Researcher: Let's set out both chains before discussing any residue. The target is a PadR family transcriptional regulator from Actinomycetes, possibly one domain of it: MEGGETRGLLSPILLLLIWNRPGHGYDLIDRLADLGVAAVEPGHVYRLLRGLERDQFLVSSWITSRAGPPRRKYEITASGLSDLKASMIRLRHLGRVLDTCVALWEEPRPPDAGPSRSRVVSWQGDSG
The binder is a 64-residue minibinder, and its starting sequence is: PDMSLEEFQKELASKKDPDEQFAFVAEQYESGTAEQYSDEVHAFFNKQGFSNEEVLARIQEAEQ

Modelled complex:
Amino acid sequence: MEGGETRGLLSPILLLLIWNRPGHGYDLIDRLADLGVAAVEPGHVYRLLRGLERDQFLVSSWITSRAGPPRRKYEITASGLSDLKASMIRLRHLGRVLDTCVALWEEPRPPDAGPSRSRVVSWQGDSG
Amino acid sequence: PDMSLEEFQKELASKKDPDEQFAFVAEQYESGTAEQYSDEVHAFFNKQGFSNEEVLARIQEAEQ
Repeated sequence: MEGGETRGLLSPILLLLIWNRPGHGYDLIDRLADLGVAAVEPGHVYRLLRGLERDQFLVSSWITSRAGPPRRKYEITASGLSDLKASMIRLRHLGRVLDTCVALWEEPRPPDAGPSRSRVVSWQGDSG
Repeated sequence: PDMSLEEFQKELASKKDPDEQFAFVAEQYESGTAEQYSDEVHAFFNKQGFSNEEVLARIQEAEQ
């Protein structure tokens, strides 16, 4: 598993958001925050979007406006959707692992809990 | 690592003519740096008399 969960998750989350609704970089940064993704550097998001387009997972087009400068609108490709589907399967599994870890933390410790013994939860040590 | 807005604006202003300025900006749009500073890019060229449509056209030309 890649170190820094937020860093390893940004590309699939950006693909997810764009699949849900095409969007611009500024819009996507706000939508990441709405999901509770920690404050990200805007430059990092834009670099990921350019990389995803270079990898052919996204396409972009310039949208003009009388109210301000043109902005890139990103849309997911068939290749991007295939990658997103694979990523969502992996993310579902990660979510179950994390839920299990939090559940273990929330369980009462055995009455004779000491550093030298580890029979706290049998599924922790016995699951395969 | 990204240039800060100040570093980006200083580098842009250091180019000697609009052709070099648009070439620099086009490169930065491809990398993603300019997109985060798009308002500032357009304001820079608007002060020189380019409309937003003209700025976009020149950036796209420089990418060729």
What does the site look like?

Modeller: On the target, helices supply Pro42, Gly43, His44, Tyr46, Arg47, Arg50 and Arg54, strands supply Trp62, Arg71, Arg72 and Tyr74, and loops supply Glu41, Gly68, Pro69 and Pro70. So the surface is rich in arginine, with aromatic and proline patches. In the starting model, the binder's Asp2, Glu30 and Glu35 form salt bridges with target arginines, while its Tyr29, Leu56 and Gln60 lie against the target's Trp62. The structures are computed, and so is every verdict on binding: each is a prediction drawn from a modelled interface, not a measurement.

Researcher: The starting design is the first baseline, then. Take aspartate in place of Glu63, in the binder's helix 4. What happens?

Modeller: This substitution is computed to be unfavorable, so the baseline stays. Glu63 makes only slight contact with the target's Arg72, and with aspartate the model no longer settles on a reliable placement of the binder. Aspartate keeps the negative charge but is shorter, so reduced reach toward Arg72 is a possible reason.

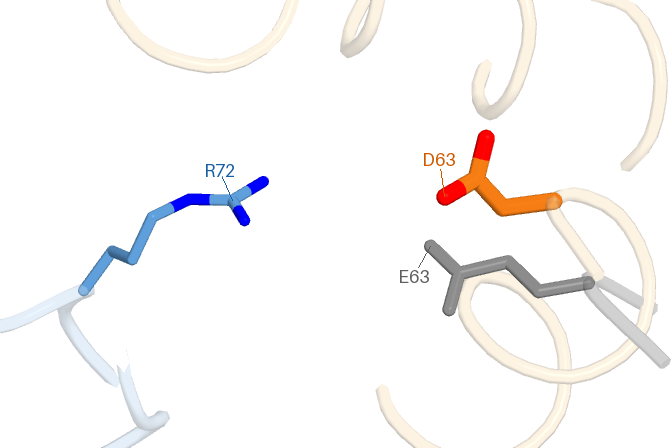
Glutamate (gray) and aspartate (orange) at binder position 63, with the target's Arg72 in blue. Throughout, dashed lines are the polar contacts of just the one model drawn; the text follows the consensus of the predictions, so the two can differ.

Researcher: And alanine in place of Gly32, in the loop after the binder's helix 2?

Modeller: The mutant comes out behind in the prediction, and the baseline is kept. Gly32 lightly touches the target's Tyr46 and Arg50, and the alanine version has no dependable pose from which to read contacts. Perhaps even one added methyl group is unwelcome in this spot.

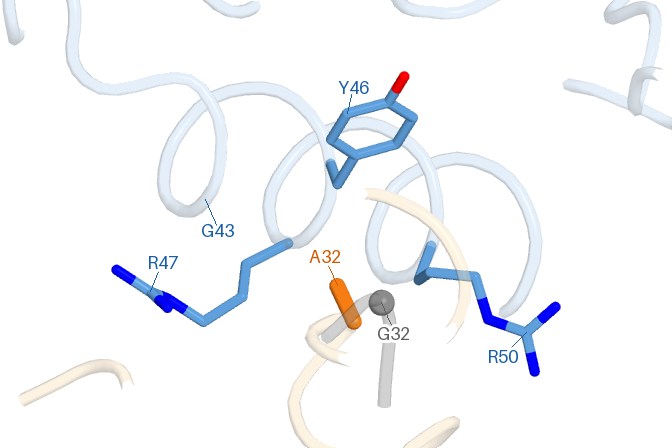
Alanine in place of Gly32 on the binder, near the target's Gly43, Tyr46, Arg47 and Arg50.

Researcher: Now tryptophan in place of Phe24, in helix 2 of the binder.

Modeller: The modelled interaction gets stronger, and this mutant becomes the new baseline. Neither side chain has a steady contact with the target. The changes appear elsewhere on the binder: the side chain of Glu35 gains a hydrogen bond to the backbone of the target's Arg72, Gln36 now rests on Pro42, and Ser38 on Pro69. The effect may therefore be indirect, but the contacts don't show how it arises.

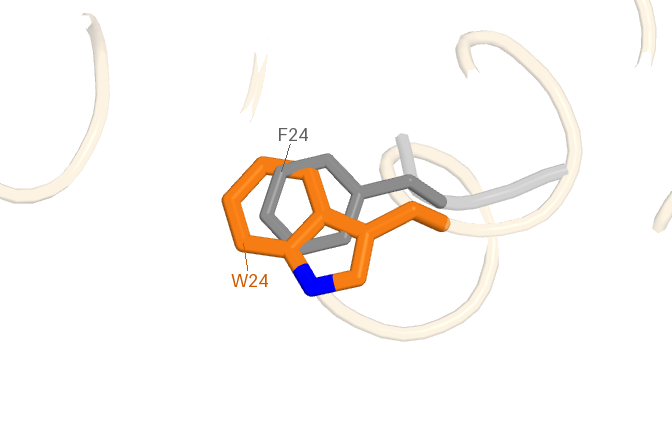
Tryptophan in place of Phe24 on the binder, with no target residue close enough to be drawn.

Researcher: With Trp24 in place, consider tryptophan in place of Gln60, in helix 4.

Modeller: That is computed to be highly unfavorable, and the baseline is unchanged. Gln60 lies against the target's Trp62, a contact that can't be confirmed for the mutant because its pose is unreliable. Tryptophan is much bulkier than glutamine, so crowding is a plausible explanation.

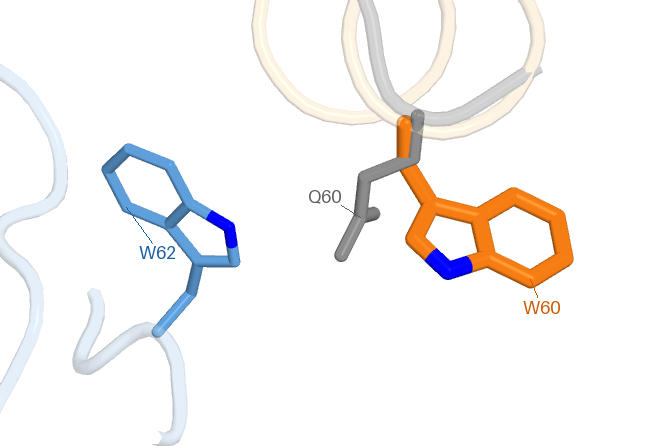
Tryptophan in place of Gln60 on the binder, laid onto the earlier design's pose, with the target's Trp62.

Researcher: What about valine in place of Glu35, in the loop before helix 3?

Modeller: The prediction falls far behind the baseline, which stays. Glu35 touches the target's Tyr46 and Arg72, pairs its charge with Arg72 and bonds to that residue's backbone. Valine has neither charge nor a polar side-chain group, so it can't replace those polar links, which probably matters here. The model gives it no trustworthy pose.

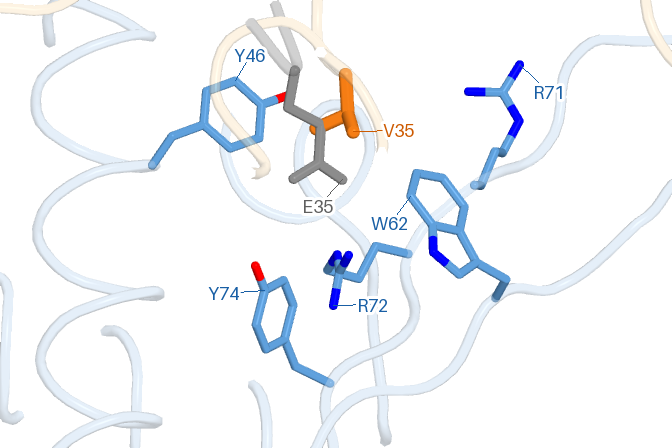
Valine in place of Glu35 on the binder, with the target's Tyr46, Trp62, Arg71, Arg72 and Tyr74.

Researcher: Next, aspartate in place of Thr33, in the same binder loop.

Modeller: This one comes out ahead in the prediction and is carried forward as the baseline. Thr33 has no steady partner on the target, whereas Asp33 sits against Arg47 and forms a salt bridge with it. A new negative charge beside a positive one is the likely reason.

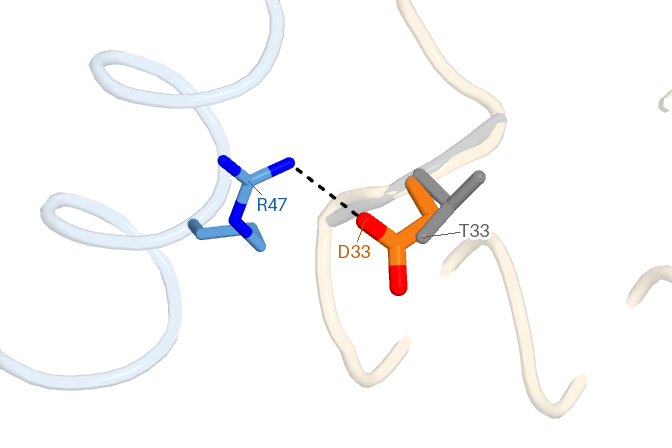
Aspartate in place of Thr33 on the binder, facing the target's Arg47.

Researcher: Asp2, in the binder's first loop, also pairs with Arg47. What does glycine in its place do?

Modeller: Very little: the mutant is predicted to be level with the baseline, which is retained. Asp2 has a salt bridge with the target's Arg47 but also lies close to Glu41, which carries the same negative charge. Glycine gives up the salt bridge and leaves only a faint touch on Arg47. Losing the attraction and the repulsion together may roughly cancel out.

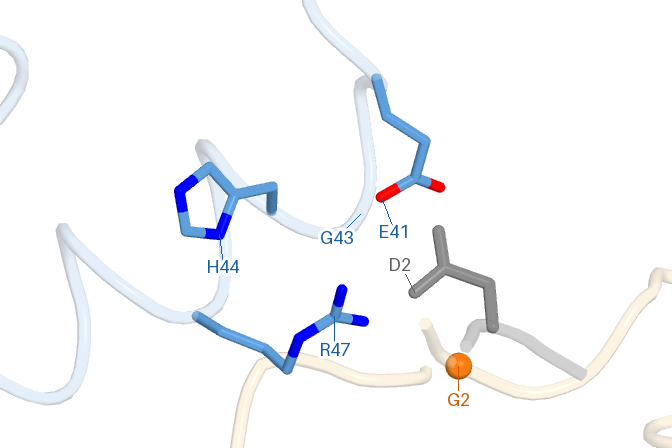
Glycine in place of Asp2 on the binder, near the target's Glu41, Gly43, His44 and Arg47.

Researcher: Consider four substitutions together: phenylalanine in place of Asp2, glutamate in place of Tyr29, tyrosine in place of Glu35 and arginine in place of Leu56.

Modeller: The modelled interaction gets much weaker, and the baseline holds. At stake are Asp2's salt bridge with the target's Arg47, the contacts of Tyr29 and Leu56 with Trp62, and Glu35's links to Arg72. None can be traced in the mutant, which lacks a reliable pose. Losing Glu35 was costly by itself with valine, so that change may contribute, but the four shares can't be separated.

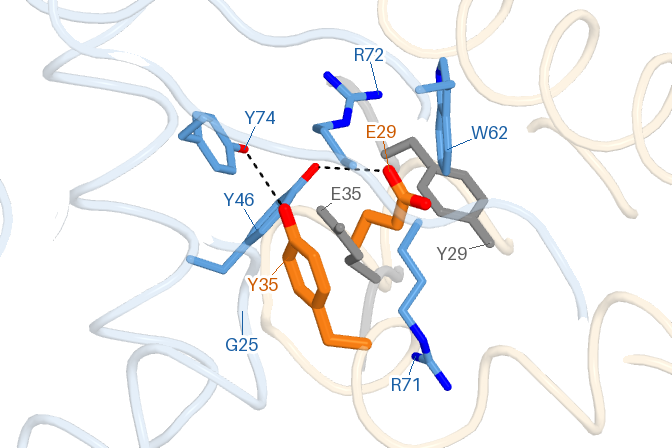
Tyrosine in place of Glu35 and glutamate in place of Tyr29 on the binder, with the target's Gly25, Tyr46, Trp62, Arg71, Arg72 and Tyr74.

Researcher: How about glutamate in place of Ser38, at the binder's helix 3?

Modeller: It is computed to be unfavorable, and the baseline remains, even though Glu38 gains a salt bridge with the target's Arg71. In exchange, the contact with Pro69 goes. Elsewhere on the binder, the backbone of Tyr29 and the side chain of Glu35 each lose a hydrogen bond to Arg72. The new charge pair may not make up for those losses.

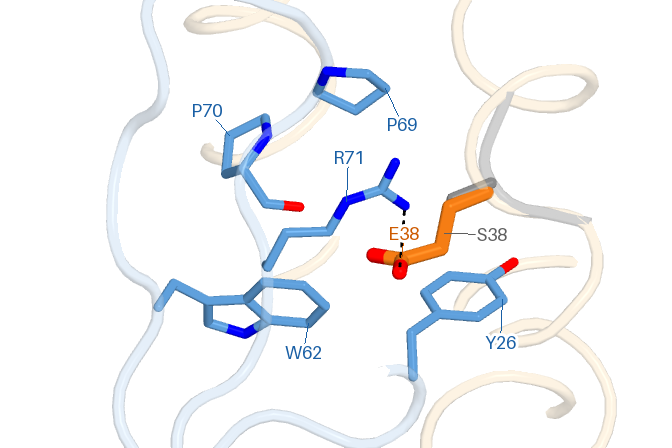
Glutamate in place of Ser38 on the binder, with the target's Tyr26, Trp62, Pro69, Pro70 and Arg71.

Researcher: Another set of four: glycine in place of Asp2, arginine in place of Lys10, phenylalanine in place of His42 and tyrosine in place of Asn52.

Modeller: No real change is predicted, and the baseline is kept. Tyr52, in helix 4, now lies on the target's Gly68, Pro69 and Pro70, which Asn52 hardly met. Phe42, in helix 3, keeps the contacts of His42 with both prolines, and position 10 has no steady contact either way. Glu35 gains a hydrogen bond to Tyr74, but Gly2 loses the salt bridge with Arg47 and Ser38 its contact with Pro69. Gains and losses may offset each other.

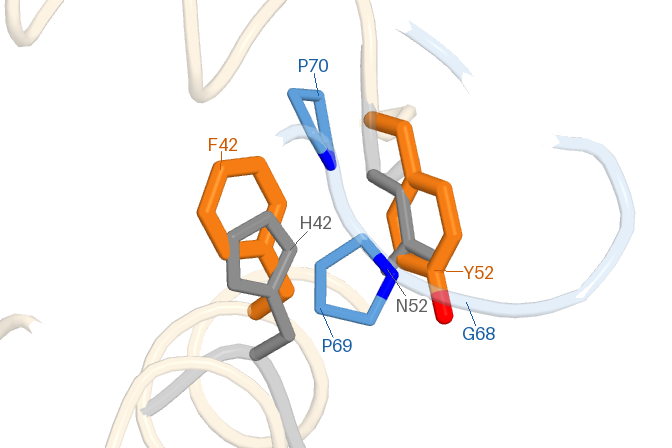
Tyrosine in place of Asn52 and phenylalanine in place of His42 on the binder, with the target's Gly68, Pro69 and Pro70.

Researcher: Then a single substitution in helix 2: aspartate in place of Glu30.

Modeller: The two are computed to be about equal, so the baseline stands. Glu30 forms salt bridges with the target's Arg50 and Arg54, and its backbone bonds to both. Asp30 keeps the backbone bonds and the pairing with Arg50 but loses the one with Arg54, which fits its shorter side chain. The retained contacts may be enough to hold the prediction level.

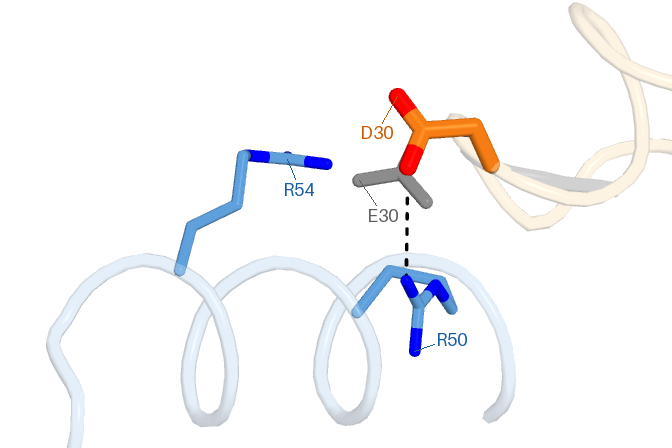
Aspartate in place of Glu30 on the binder, with the target's Arg50 and Arg54.

Researcher: And at the very start of the binder, aspartate in place of Pro1?

Modeller: The prediction barely moves, and the baseline is unchanged. Neither residue has a steady contact with the target, so a flat result is unsurprising.

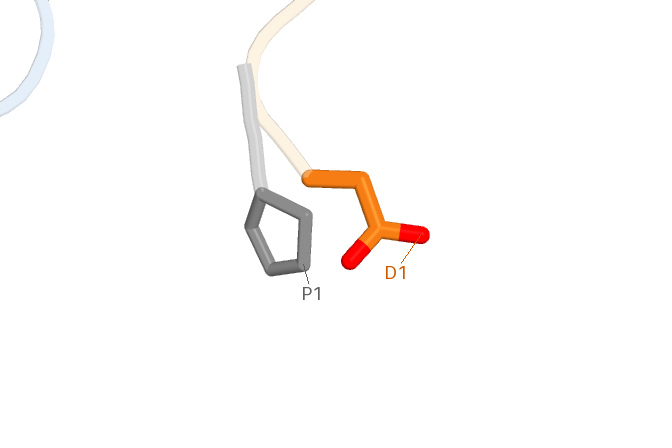
Aspartate in place of Pro1 on the binder, with no target residue close enough to be drawn.

Researcher: Back to position 35. What does arginine in place of Glu35 do?

Modeller: It comes out far behind in the prediction, and the baseline remains. Glu35 meets the target's Tyr46 and is tied to Arg72 by charge and by a hydrogen bond. Arginine reverses that charge, so repulsion from Arg72 is a likely cause. As with valine, no confident placement emerges.

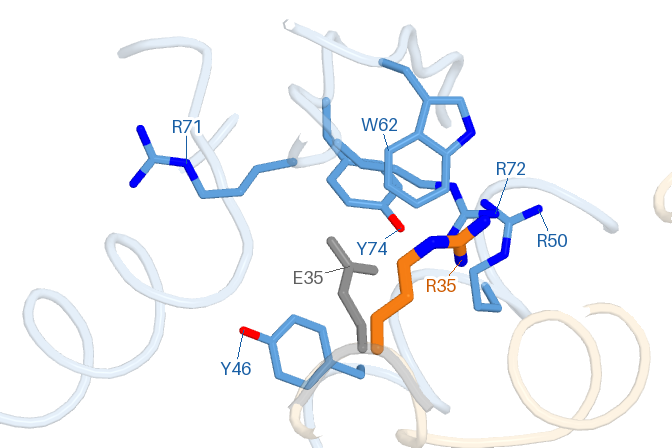
Arginine in place of Glu35 on the binder, laid onto the earlier design's pose, with the target's Tyr46, Arg50, Trp62, Arg71, Arg72 and Tyr74.

Researcher: Now threonine in place of Ser4, aspartate in place of Glu30, threonine in place of Ser38 and phenylalanine in place of His42, all at once.

Modeller: The combination is computed to be favorable and becomes the new baseline. Thr38 touches the target's Arg71 as well as Pro69, Phe42 keeps Pro69 and Pro70, and Asp30 keeps Arg50 but not the salt bridge with Arg54. Position 4 has no steady contact. Glu35 exchanges its bond to the backbone of Arg72 for one to Tyr74, while Asp33 and Asp39 lose their packing on Arg47 and Pro69. Aspartate at 30 was neutral alone, but nothing isolates the other three, so the credit stays shared.

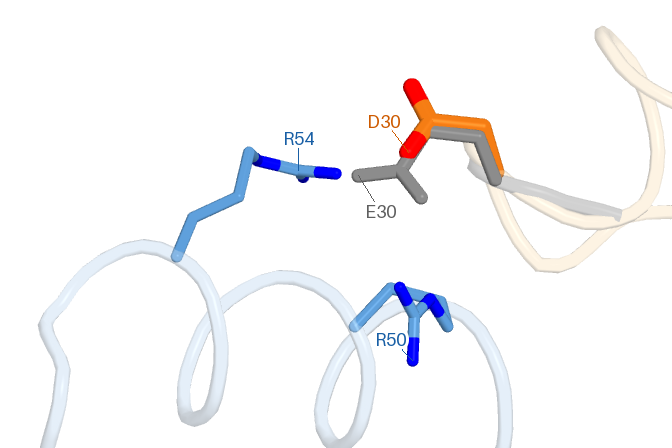
Aspartate in place of Glu30 on the binder, with the target's Arg50 and Arg54.

Researcher: On that baseline, try glutamine in place of Asp30, proline in place of Gly32, glycine in place of Asp39 and leucine in place of Gln60.

Modeller: The modelled interaction weakens greatly, and the baseline stays. Two of these substitutions remove negative charges that pair with target arginines: Asp30 with Arg50, and Asp39 with Arg71. The others alter Gly32, beside the target's helices, and Gln60, against Trp62. Lost charge pairing may play a part, but the set gives no way to divide the blame.

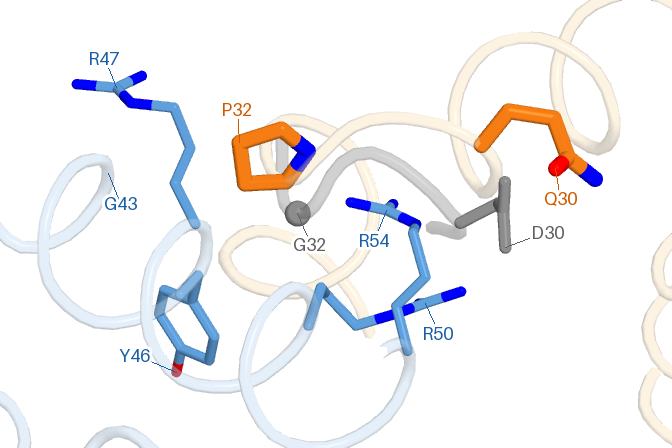
Proline in place of Gly32 and glutamine in place of Asp30 on the binder, with the target's Gly43, Tyr46, Arg47, Arg50 and Arg54.

Researcher: What about isoleucine in place of Val41, in helix 3?

Modeller: It makes no meaningful difference in the prediction, and the baseline is retained. Neither side chain steadily contacts the target, and both are similar, greasy residues.

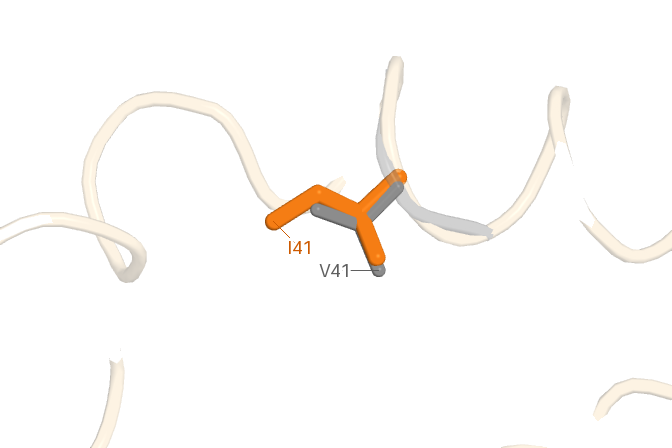
Isoleucine in place of Val41 on the binder, with no target residue close enough to be drawn.

Researcher: Next, methionine in place of Glu35, arginine in place of Gln36, glutamine in place of Asp39 and proline in place of Leu56.

Modeller: This mutant is computed to be strongly unfavorable, leaving the baseline in place. The baseline's Glu35 and Asp39 pair with the target's Arg72 and Arg71, Gln36 lies on Pro42 and Tyr46, and Leu56 on Trp62 and Pro70. The set removes two negative charges and adds a positive one near an arginine-rich surface, a plausible reason, though no single substitution can be singled out.

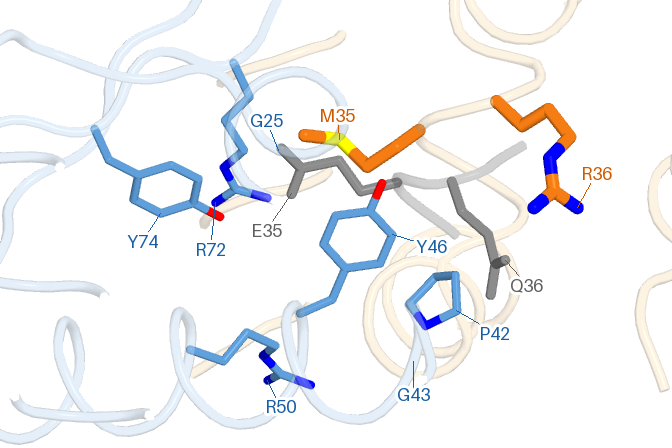
Methionine in place of Glu35 and arginine in place of Gln36 on the binder, with the target's Gly25, Pro42, Gly43, Tyr46, Arg50, Arg72 and Tyr74.

Researcher: And glutamate in place of Gly32, aspartate in place of Glu35, glutamate in place of Thr38 and isoleucine in place of Leu56?

Modeller: Again the prediction drops far below the baseline, which is kept. Aspartate preserves the charge at 35 but is shorter, so it may reach the target's Arg72 less well. Glutamate at 38 was also unfavorable when it replaced serine. Without a dependable pose, the contacts can't settle which change matters most.

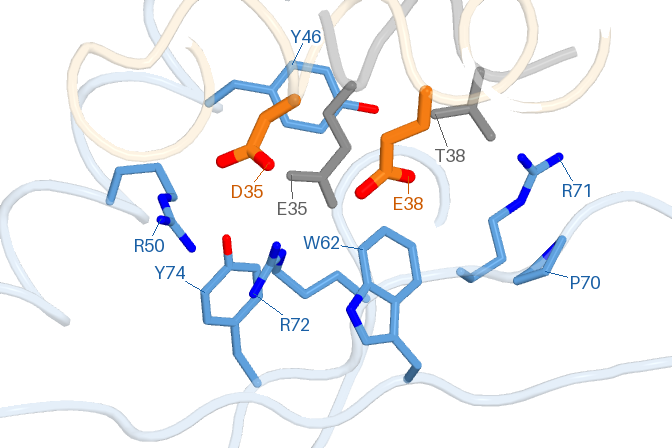
Aspartate in place of Glu35 and glutamate in place of Thr38 on the binder, with the target's Tyr46, Arg50, Trp62, Pro70, Arg71, Arg72 and Tyr74.

Researcher: Which design finishes as the overall best?

Modeller: The baseline carrying Thr4, Trp24, Asp30, Asp33, Thr38 and Phe42, which is predicted to be far better than the start. Its sequence is: PDMTLEEFQKELASKKDPDEQFAWVAEQYDSGDAEQYTDEVFAFFNKQGFSNEEVLARIQEAEQ

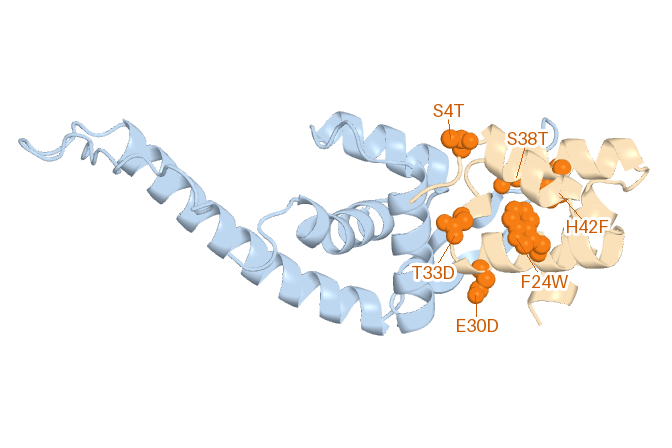
The whole final complex, with the target in pale blue, the binder in pale orange and the side chains that differ from the start as orange spheres.

Researcher: So what does this target want from a binder?

Modeller: Above all, the predictions favor negative side chains facing its arginines. Glu35 is the clearest case: valine and arginine each fail there alone, and no set that replaces it does well. Asp33 helps by pairing with Arg47. At position 30, glutamate and aspartate are equally acceptable. Asp2 seems dispensable, and Asp39 pairs with Arg71 but was only changed within sets. Charge isn't enough everywhere, since glutamate at 38 is unfavorable in place of serine.

Against Trp62 and the prolines, the final model uses Tyr29, Leu56, Gln60 and Phe42. Tryptophan is a poor choice at 60, while the needs at 29 and 56 are less certain because they were tested only in sets. Small, polar Thr38 suits the Pro69 and Arg71 area, though its own contribution isn't isolated.

The predictions also favor keeping Gly32 and Glu63, where even modest substitutions are unfavorable. Trp24 is worth keeping too, a reminder that a residue without a steady target contact can still shift the prediction.